# Mutating a minibinder against the ribonuclease P protein

A lone aromatic residue, a phenylalanine, sits among arginines and lysines at this site on the ribonuclease P protein component from Rhodobacterales. A 70-residue helical minibinder is modelled across the site's helices, strands and loop. All structures and binding changes here are predictions, not measurements.

Target sequence: MTPPGMGGASGMPERSEASPAVSSCLTVLSKRADFLLAARARRQSAPAFTLQARRREEAPGGGIRIGFTCSKKVGNAVARNRAKRRLREIARAELPQHGRPGWDYVLIGRPDATATRPFEALRADLRRALDRLHADAP

Starting binder: NPEIEREISWAINYLREVFPEVTEEELREVERGLRGNDEAALREFLKRYPDDEYLEYVVMDVYERVKRMQ

The predicted pose of the binder on its target:
Amino acid sequence: MTPPGMGGASGMPERSEASPAVSSCLTVLSKRADFLLAARARRQSAPAFTLQARRREEAPGGGIRIGFTCSKKVGNAVARNRAKRRLREIARAELPQHGRPGWDYVLIGRPDATATRPFEALRADLRRALDRLHADAP
Amino acid sequence: NPEIEREISWAINYLREVFPEVTEEELREVERGLRGNDEAALREFLKRYPDDEYLEYVVMDVYERVKRMQ
Repeated sequence: MTPPGMGGASGMPERSEASPAVSSCLTVLSKRADFLLAARARRQSAPAFTLQARRREEAPGGGIRIGFTCSKKVGNAVARNRAKRRLREIARAELPQHGRPGWDYVLIGRPDATATRPFEALRADLRRALDRLHADAP
Repeated sequence: NPEIEREISWAINYLREVFPEVTEEELREVERGLRGNDEAALREFLKRYPDDEYLEYVVMDVYERVKRMQ
């Protein structure tokens, strides 16, 4: 079964054009199904997050897409929101140059570690995770 | 059923690696819930993580997959 949005013009706007809501070329994932596909693909653990990555099977013309979530036991929504904000910031800093067009990425934060690790260390973690994830030989 | 065992093993390993705040006791609770097709038990586990949509997505996706394999 192919939905009209899947078989025709995408319901997602083109990301090659400037977007008023986003100042980068990254598209944010929103669909549950895309997150679940990424969960079953490749992953790399870092000290303060997990990186997941999946190559889309469709046309190579698409850009980089990125999803954010943060695991948390019952408690502090503020810490979760801070952690997700910090993950967005490192993604903006690293994915344009170190991510691959046509790939979906998901960053899964841990509230304490993601929120408190020095920002430059968090950035370096992401770059190393991307390097390891994409350097994995067959 | 080896397909069910692979799915449950994947789920428990995934949760252990990706959600380190989930305890080993809770992983056993999830495993039992998946084996028993016990949605209520899985929902009780998920109540301890009420704002974690991603954890819910993964657990319930595995639950539905395991249920269909029966």

Every mutation is in the binder. Each variant is built on, and compared with, the best design so far, called the current lead.

## E21→K

Loop residue E21 rests against the target's S71 and hydrogen-bonds to it. Is the binder improved by E21→K?

It appears not: predicted binding worsens sharply, and no reliable complex emerges. The new positive charge is probably repelled by the target's nearby K72 and K73.

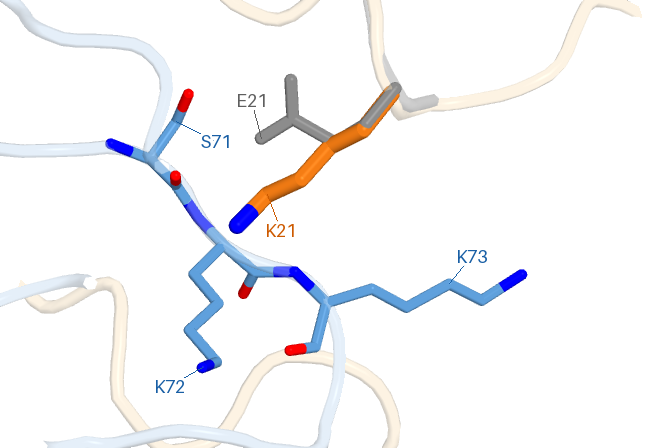
E21→K overlaid on the earlier pose near S71, K72 and K73, with the old side chain gray, the new one orange and target residues blue. Throughout, dashed lines are the polar contacts of just the one model drawn; the discussion ignores those that don't recur across predictions.

## V18→E

V18, in helix 1, lies against the target's I108. Is predicted binding better after V18→E, or not?

It is far worse, with no dependable placement for the binder. Pressing a carboxylate against isoleucine likely costs hydration and gives little back.

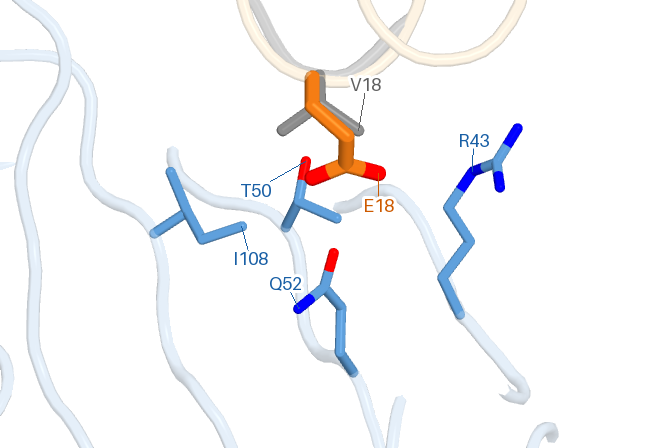
V18→E overlaid on the earlier pose near target R43, T50, Q52 and I108.

## K67→V

K67, in helix 4, makes no lasting target contact. What is expected of K67→V?

Binding is likely much impaired. Valine makes no steady contact either, but binder E26 loses its salt bridge to target K73. Valine's poor fit in helices may matter, though the contacts hardly explain so large a drop.

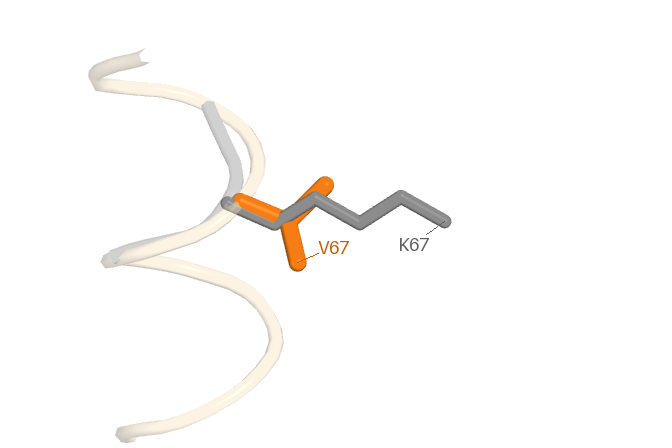
K67→V, with no target residue close enough to draw.

## R48→Y

R48, in helix 3, only grazes the target's K73 and V74. Does R48→Y improve the binder?

Apparently not; predicted binding stays about level. Y48 forms a backbone-to-backbone hydrogen bond with V74. Binder D52 and Y57 gain contacts with target T69 and F35 respectively, while binder Y14 stops packing against target Q52. These shifts may cancel, and the lead keeps R48.

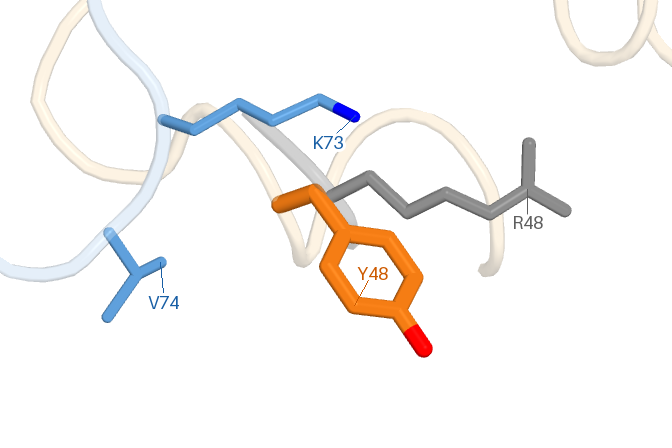
R48→Y beside target K73 and V74.

## Y14→F

Y14, in helix 1, nestles against the target's A39, R43 and Q52 and hydrogen-bonds to Q52. Is binding better after Y14→F, or not?

It is predicted to be far worse, and the binder's position becomes uncertain. Only the hydroxyl is removed, which suggests that its bond to Q52 matters.

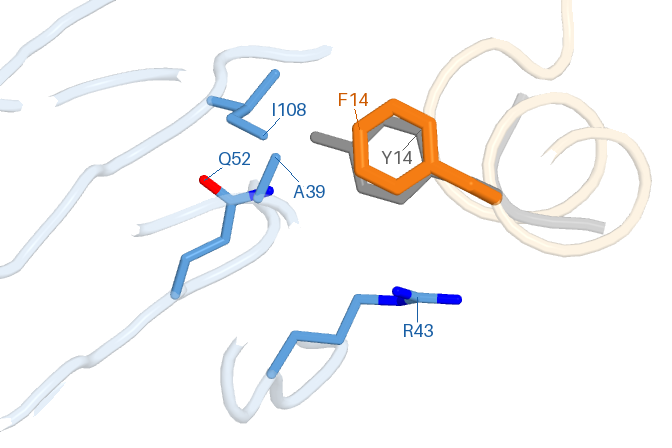
Y14→F among target A39, R43, Q52 and I108.

## V18→Y

The small V18 touches the target's I108. How should V18→Y compare with the current lead?

Binding is likely much weaker, and no convincing complex forms. The ring is probably too bulky. Together with the glutamate result, this points to a compact, nonpolar side chain here.

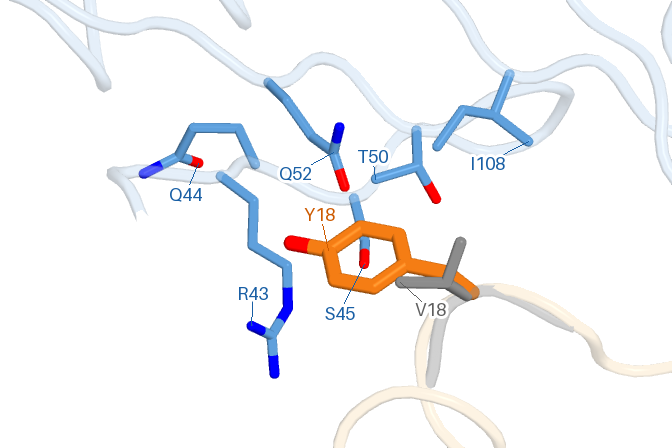
V18→Y overlaid on the earlier pose near target R43, Q44, S45, T50, Q52 and I108.

## R65→W

R65, in helix 4, leans on the target's R40 despite their like charges. Is the binder improved by R65→W?

It appears not: predicted binding falls steeply, without a trustworthy binding mode. Removing a repulsion is evidently not enough. A rigid indole may not fit where flexible arginine does.

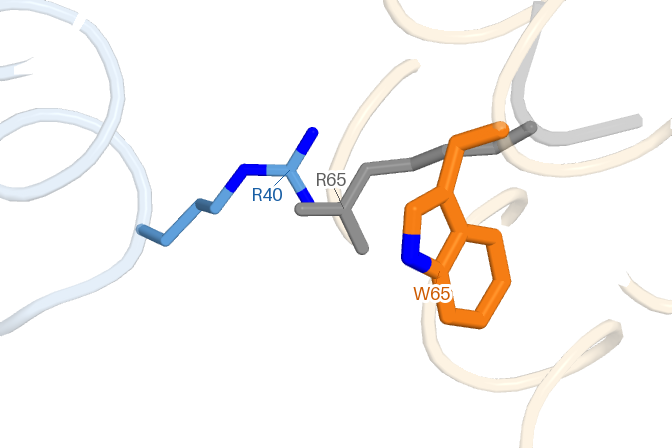
R65→W beside target R40.

## E21→D

E21 reaches the target's S71 through packing and a hydrogen bond. Is predicted binding better after E21→D, or not?

Better, yes, and this variant becomes the current lead. D21 merely brushes target K73, and binder Y14 no longer packs against target Q52, so the contacts do not explain the gain. Unlike lysine, aspartate keeps the negative charge, and its shorter chain may suit the binder's loop.

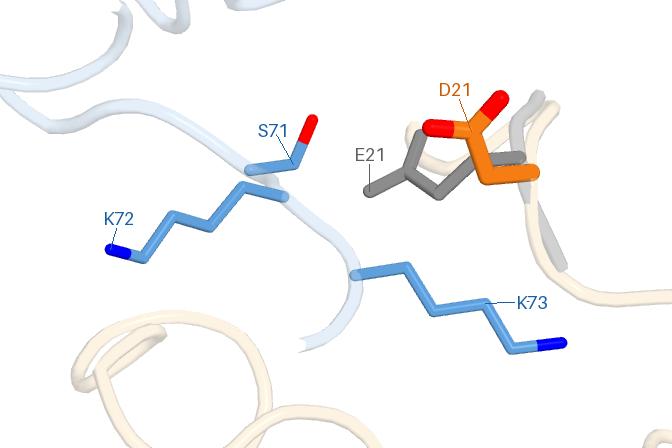
E21→D near target S71, K72 and K73.

## D52→L

Loop residue D52 sits against the target's S71. What is the expected outcome of D52→L?

Binding is likely improved, and L52 joins D21 in the lead. Leucine touches both S71 and K72 of the target, although binder E26 loses its salt bridge to K73. Covering lysine's hydrocarbon stem plausibly pays better than partly burying a carboxylate.

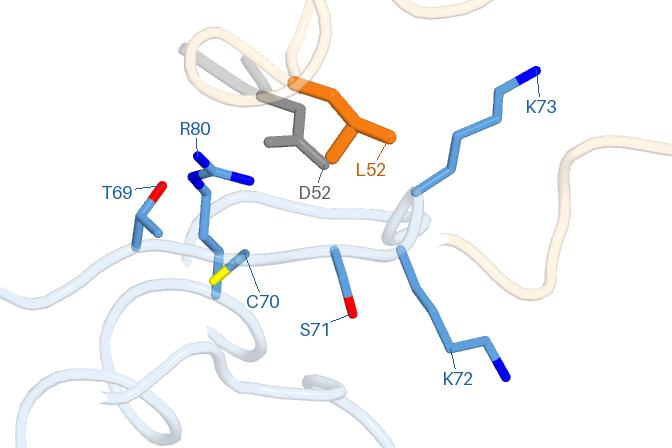
D52→L near target T69, C70, S71, K72, K73 and R80.

## Y49→F

Loop residue Y49 lies along the target's K73. Does Y49→F improve the binder?

It appears not; predicted binding worsens. F49 still touches K73, but binder Y14, D51 and L52 lose contacts with target R43, R80 and K72 respectively. The hydroxyl may help hold the loop in position.

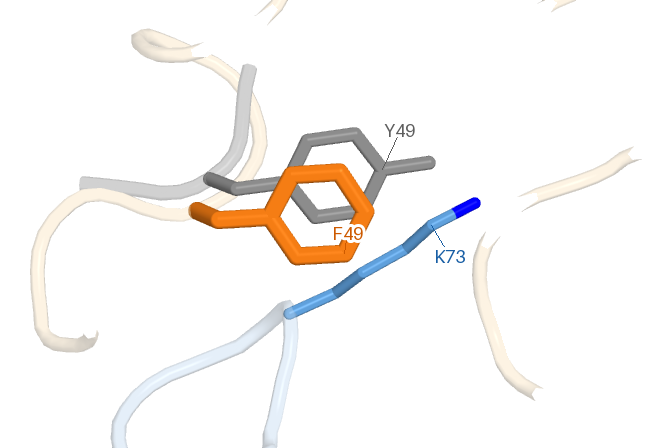
Y49→F beside target K73.

## E17→D

E17, in helix 1, touches the target's R43 and forms a salt bridge with it. Is binding better after E17→D, or not?

The prediction is essentially unchanged, so E17 stays. Aspartate keeps both interactions, perhaps because the flexible arginine accommodates its shorter reach.

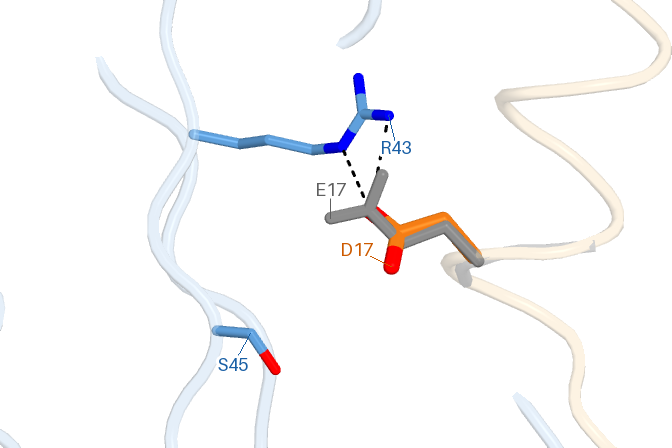
E17→D near target R43 and S45.

## F19→T

Loop residue F19 covers the target's S71. What is expected of F19→T?

Binding is likely far poorer, with no credible docked arrangement. Small, polar threonine probably cannot replace the ring's broad surface.

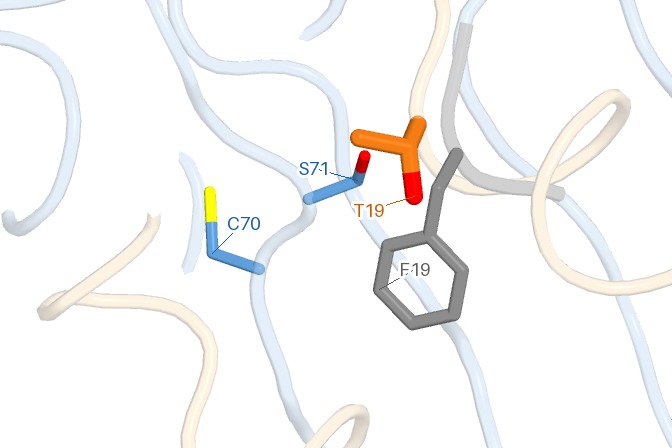
F19→T near target C70 and S71.

## Y54→L

Y54, in helix 4, contacts the target's F35, T69 and I108 and hydrogen-bonds to Q52 and the F35 backbone. Is the binder improved by Y54→L?

It appears so: predicted binding strengthens, and L54 enters the lead. Leucine keeps T69 and I108 but gives up both hydrogen bonds, while binder Y57 now meets F35. A smaller nonpolar side chain may let the helix settle more snugly.

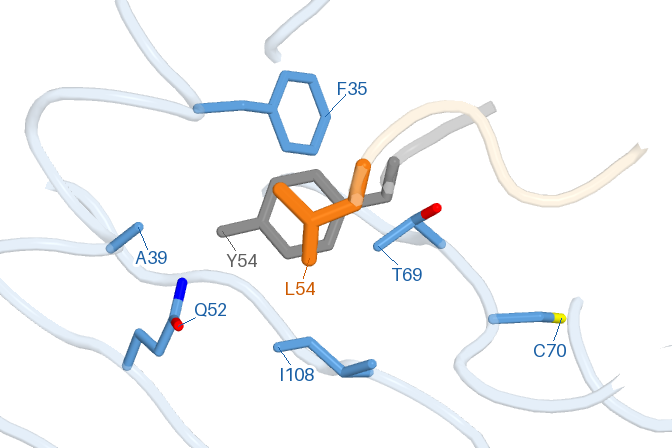
Y54→L among target F35, A39, Q52, T69, C70 and I108.

## E17→H

E17 pairs its charge with the target's R43. Is predicted binding better after E17→H, or not?

It is about the same, and the lead retains E17. Histidine rests on R43 and hydrogen-bonds to target S45, while binder Y14 slips off R43. The salt bridge seems replaceable by other polar contacts.

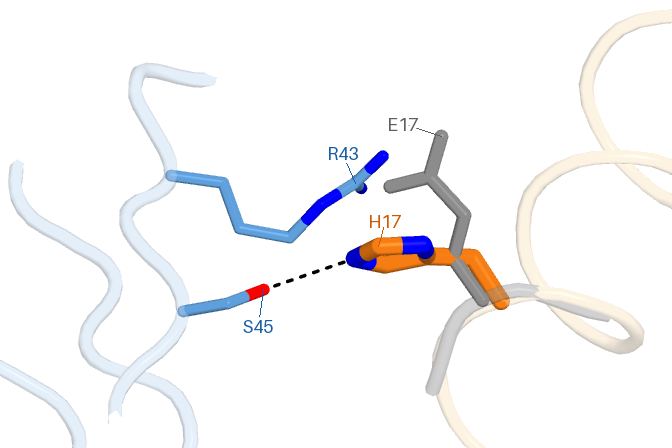
E17→H near target R43 and S45.

## Y14→H

In the current lead, Y14 touches the target's A39 and R43 and hydrogen-bonds to Q52. How should Y14→H fare?

Binding is likely much impaired. Histidine keeps A39 and hydrogen-bonds to R43, but misses Q52. Phenylalanine cannot make that bond either, so tyrosine's combination of reach and hydroxyl seems important.

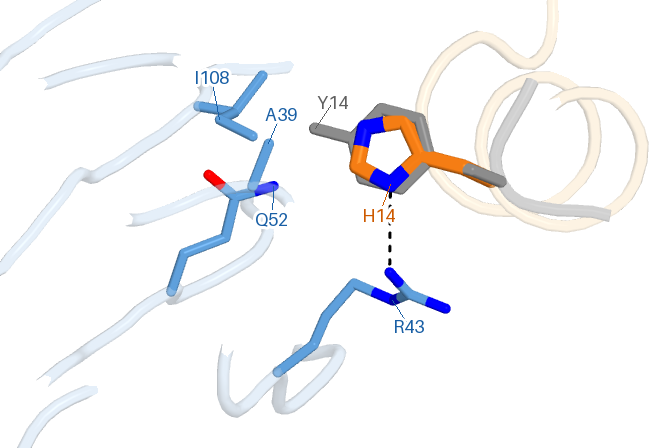
Y14→H among target A39, R43, Q52 and I108.

## F19→L

F19 sets its ring against the target's S71. Does F19→L improve the binder?

It appears not; predicted binding drops greatly. Leucine scarcely reaches S71. Binder P20 and L52 lose target K72, and D21 loses a hydrogen bond to the K73 backbone. New contacts from L52 to target T69 and from L54 to F35 do not compensate. Given the threonine result too, the ring probably braces this loop.

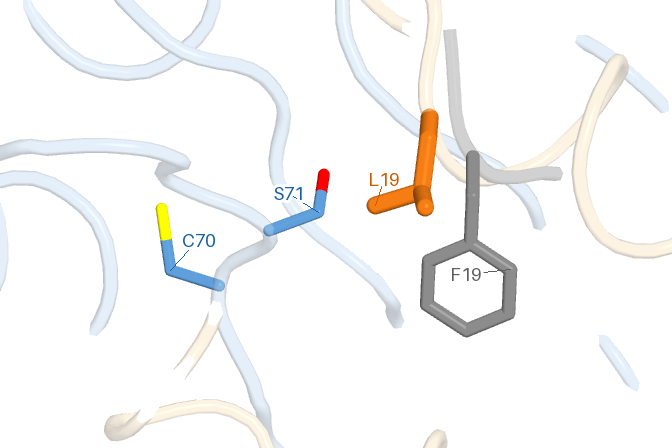
F19→L near target C70 and S71.

## The resulting design

The best design carries E21→D + D52→L + Y54→L. It is predicted to bind far better than the starting binder, through a confidently modelled interface.

Final binder: NPEIEREISWAINYLREVFPDVTEEELREVERGLRGNDEAALREFLKRYPDLELLEYVVMDVYERVKRMQ

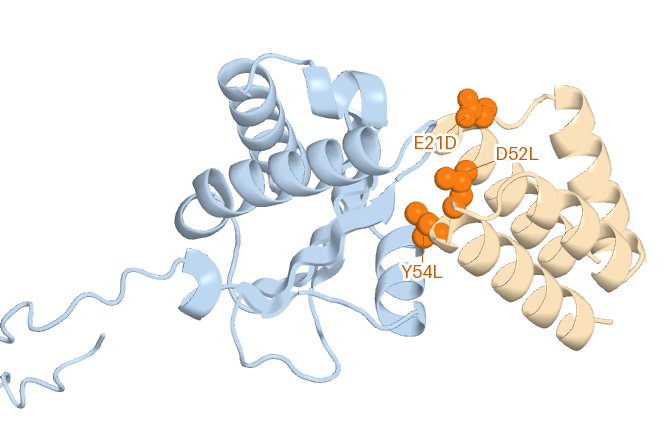
The final complex, with the target pale blue, the binder pale orange and the mutated side chains as orange spheres.

## What this target wants

Over the target's strands, the predictions favor tyrosine at binder position 14 to reach Q52, compact valine at 18 against I108, and leucine at 54 against T69 and I108. Along the target's S71–K73 loop, they favor phenylalanine at 19, a short acid at 21, tyrosine at 49 and leucine at 52.

On the target's helical side, binder Y57 covers R32, F35 and L36, while E7, W10 and D61 engage R40, though none of these binder positions is mutated here. Positions 17 and 48 tolerate the alternatives tried.

The predictions argue against lysine at 21, charge or bulk at 18, smaller side chains at 19, and losing the hydroxyl at 14 or 49. They also disfavor tryptophan at 65 and valine at 67, so neither an apparent charge clash nor a lack of contacts makes a position safe to change.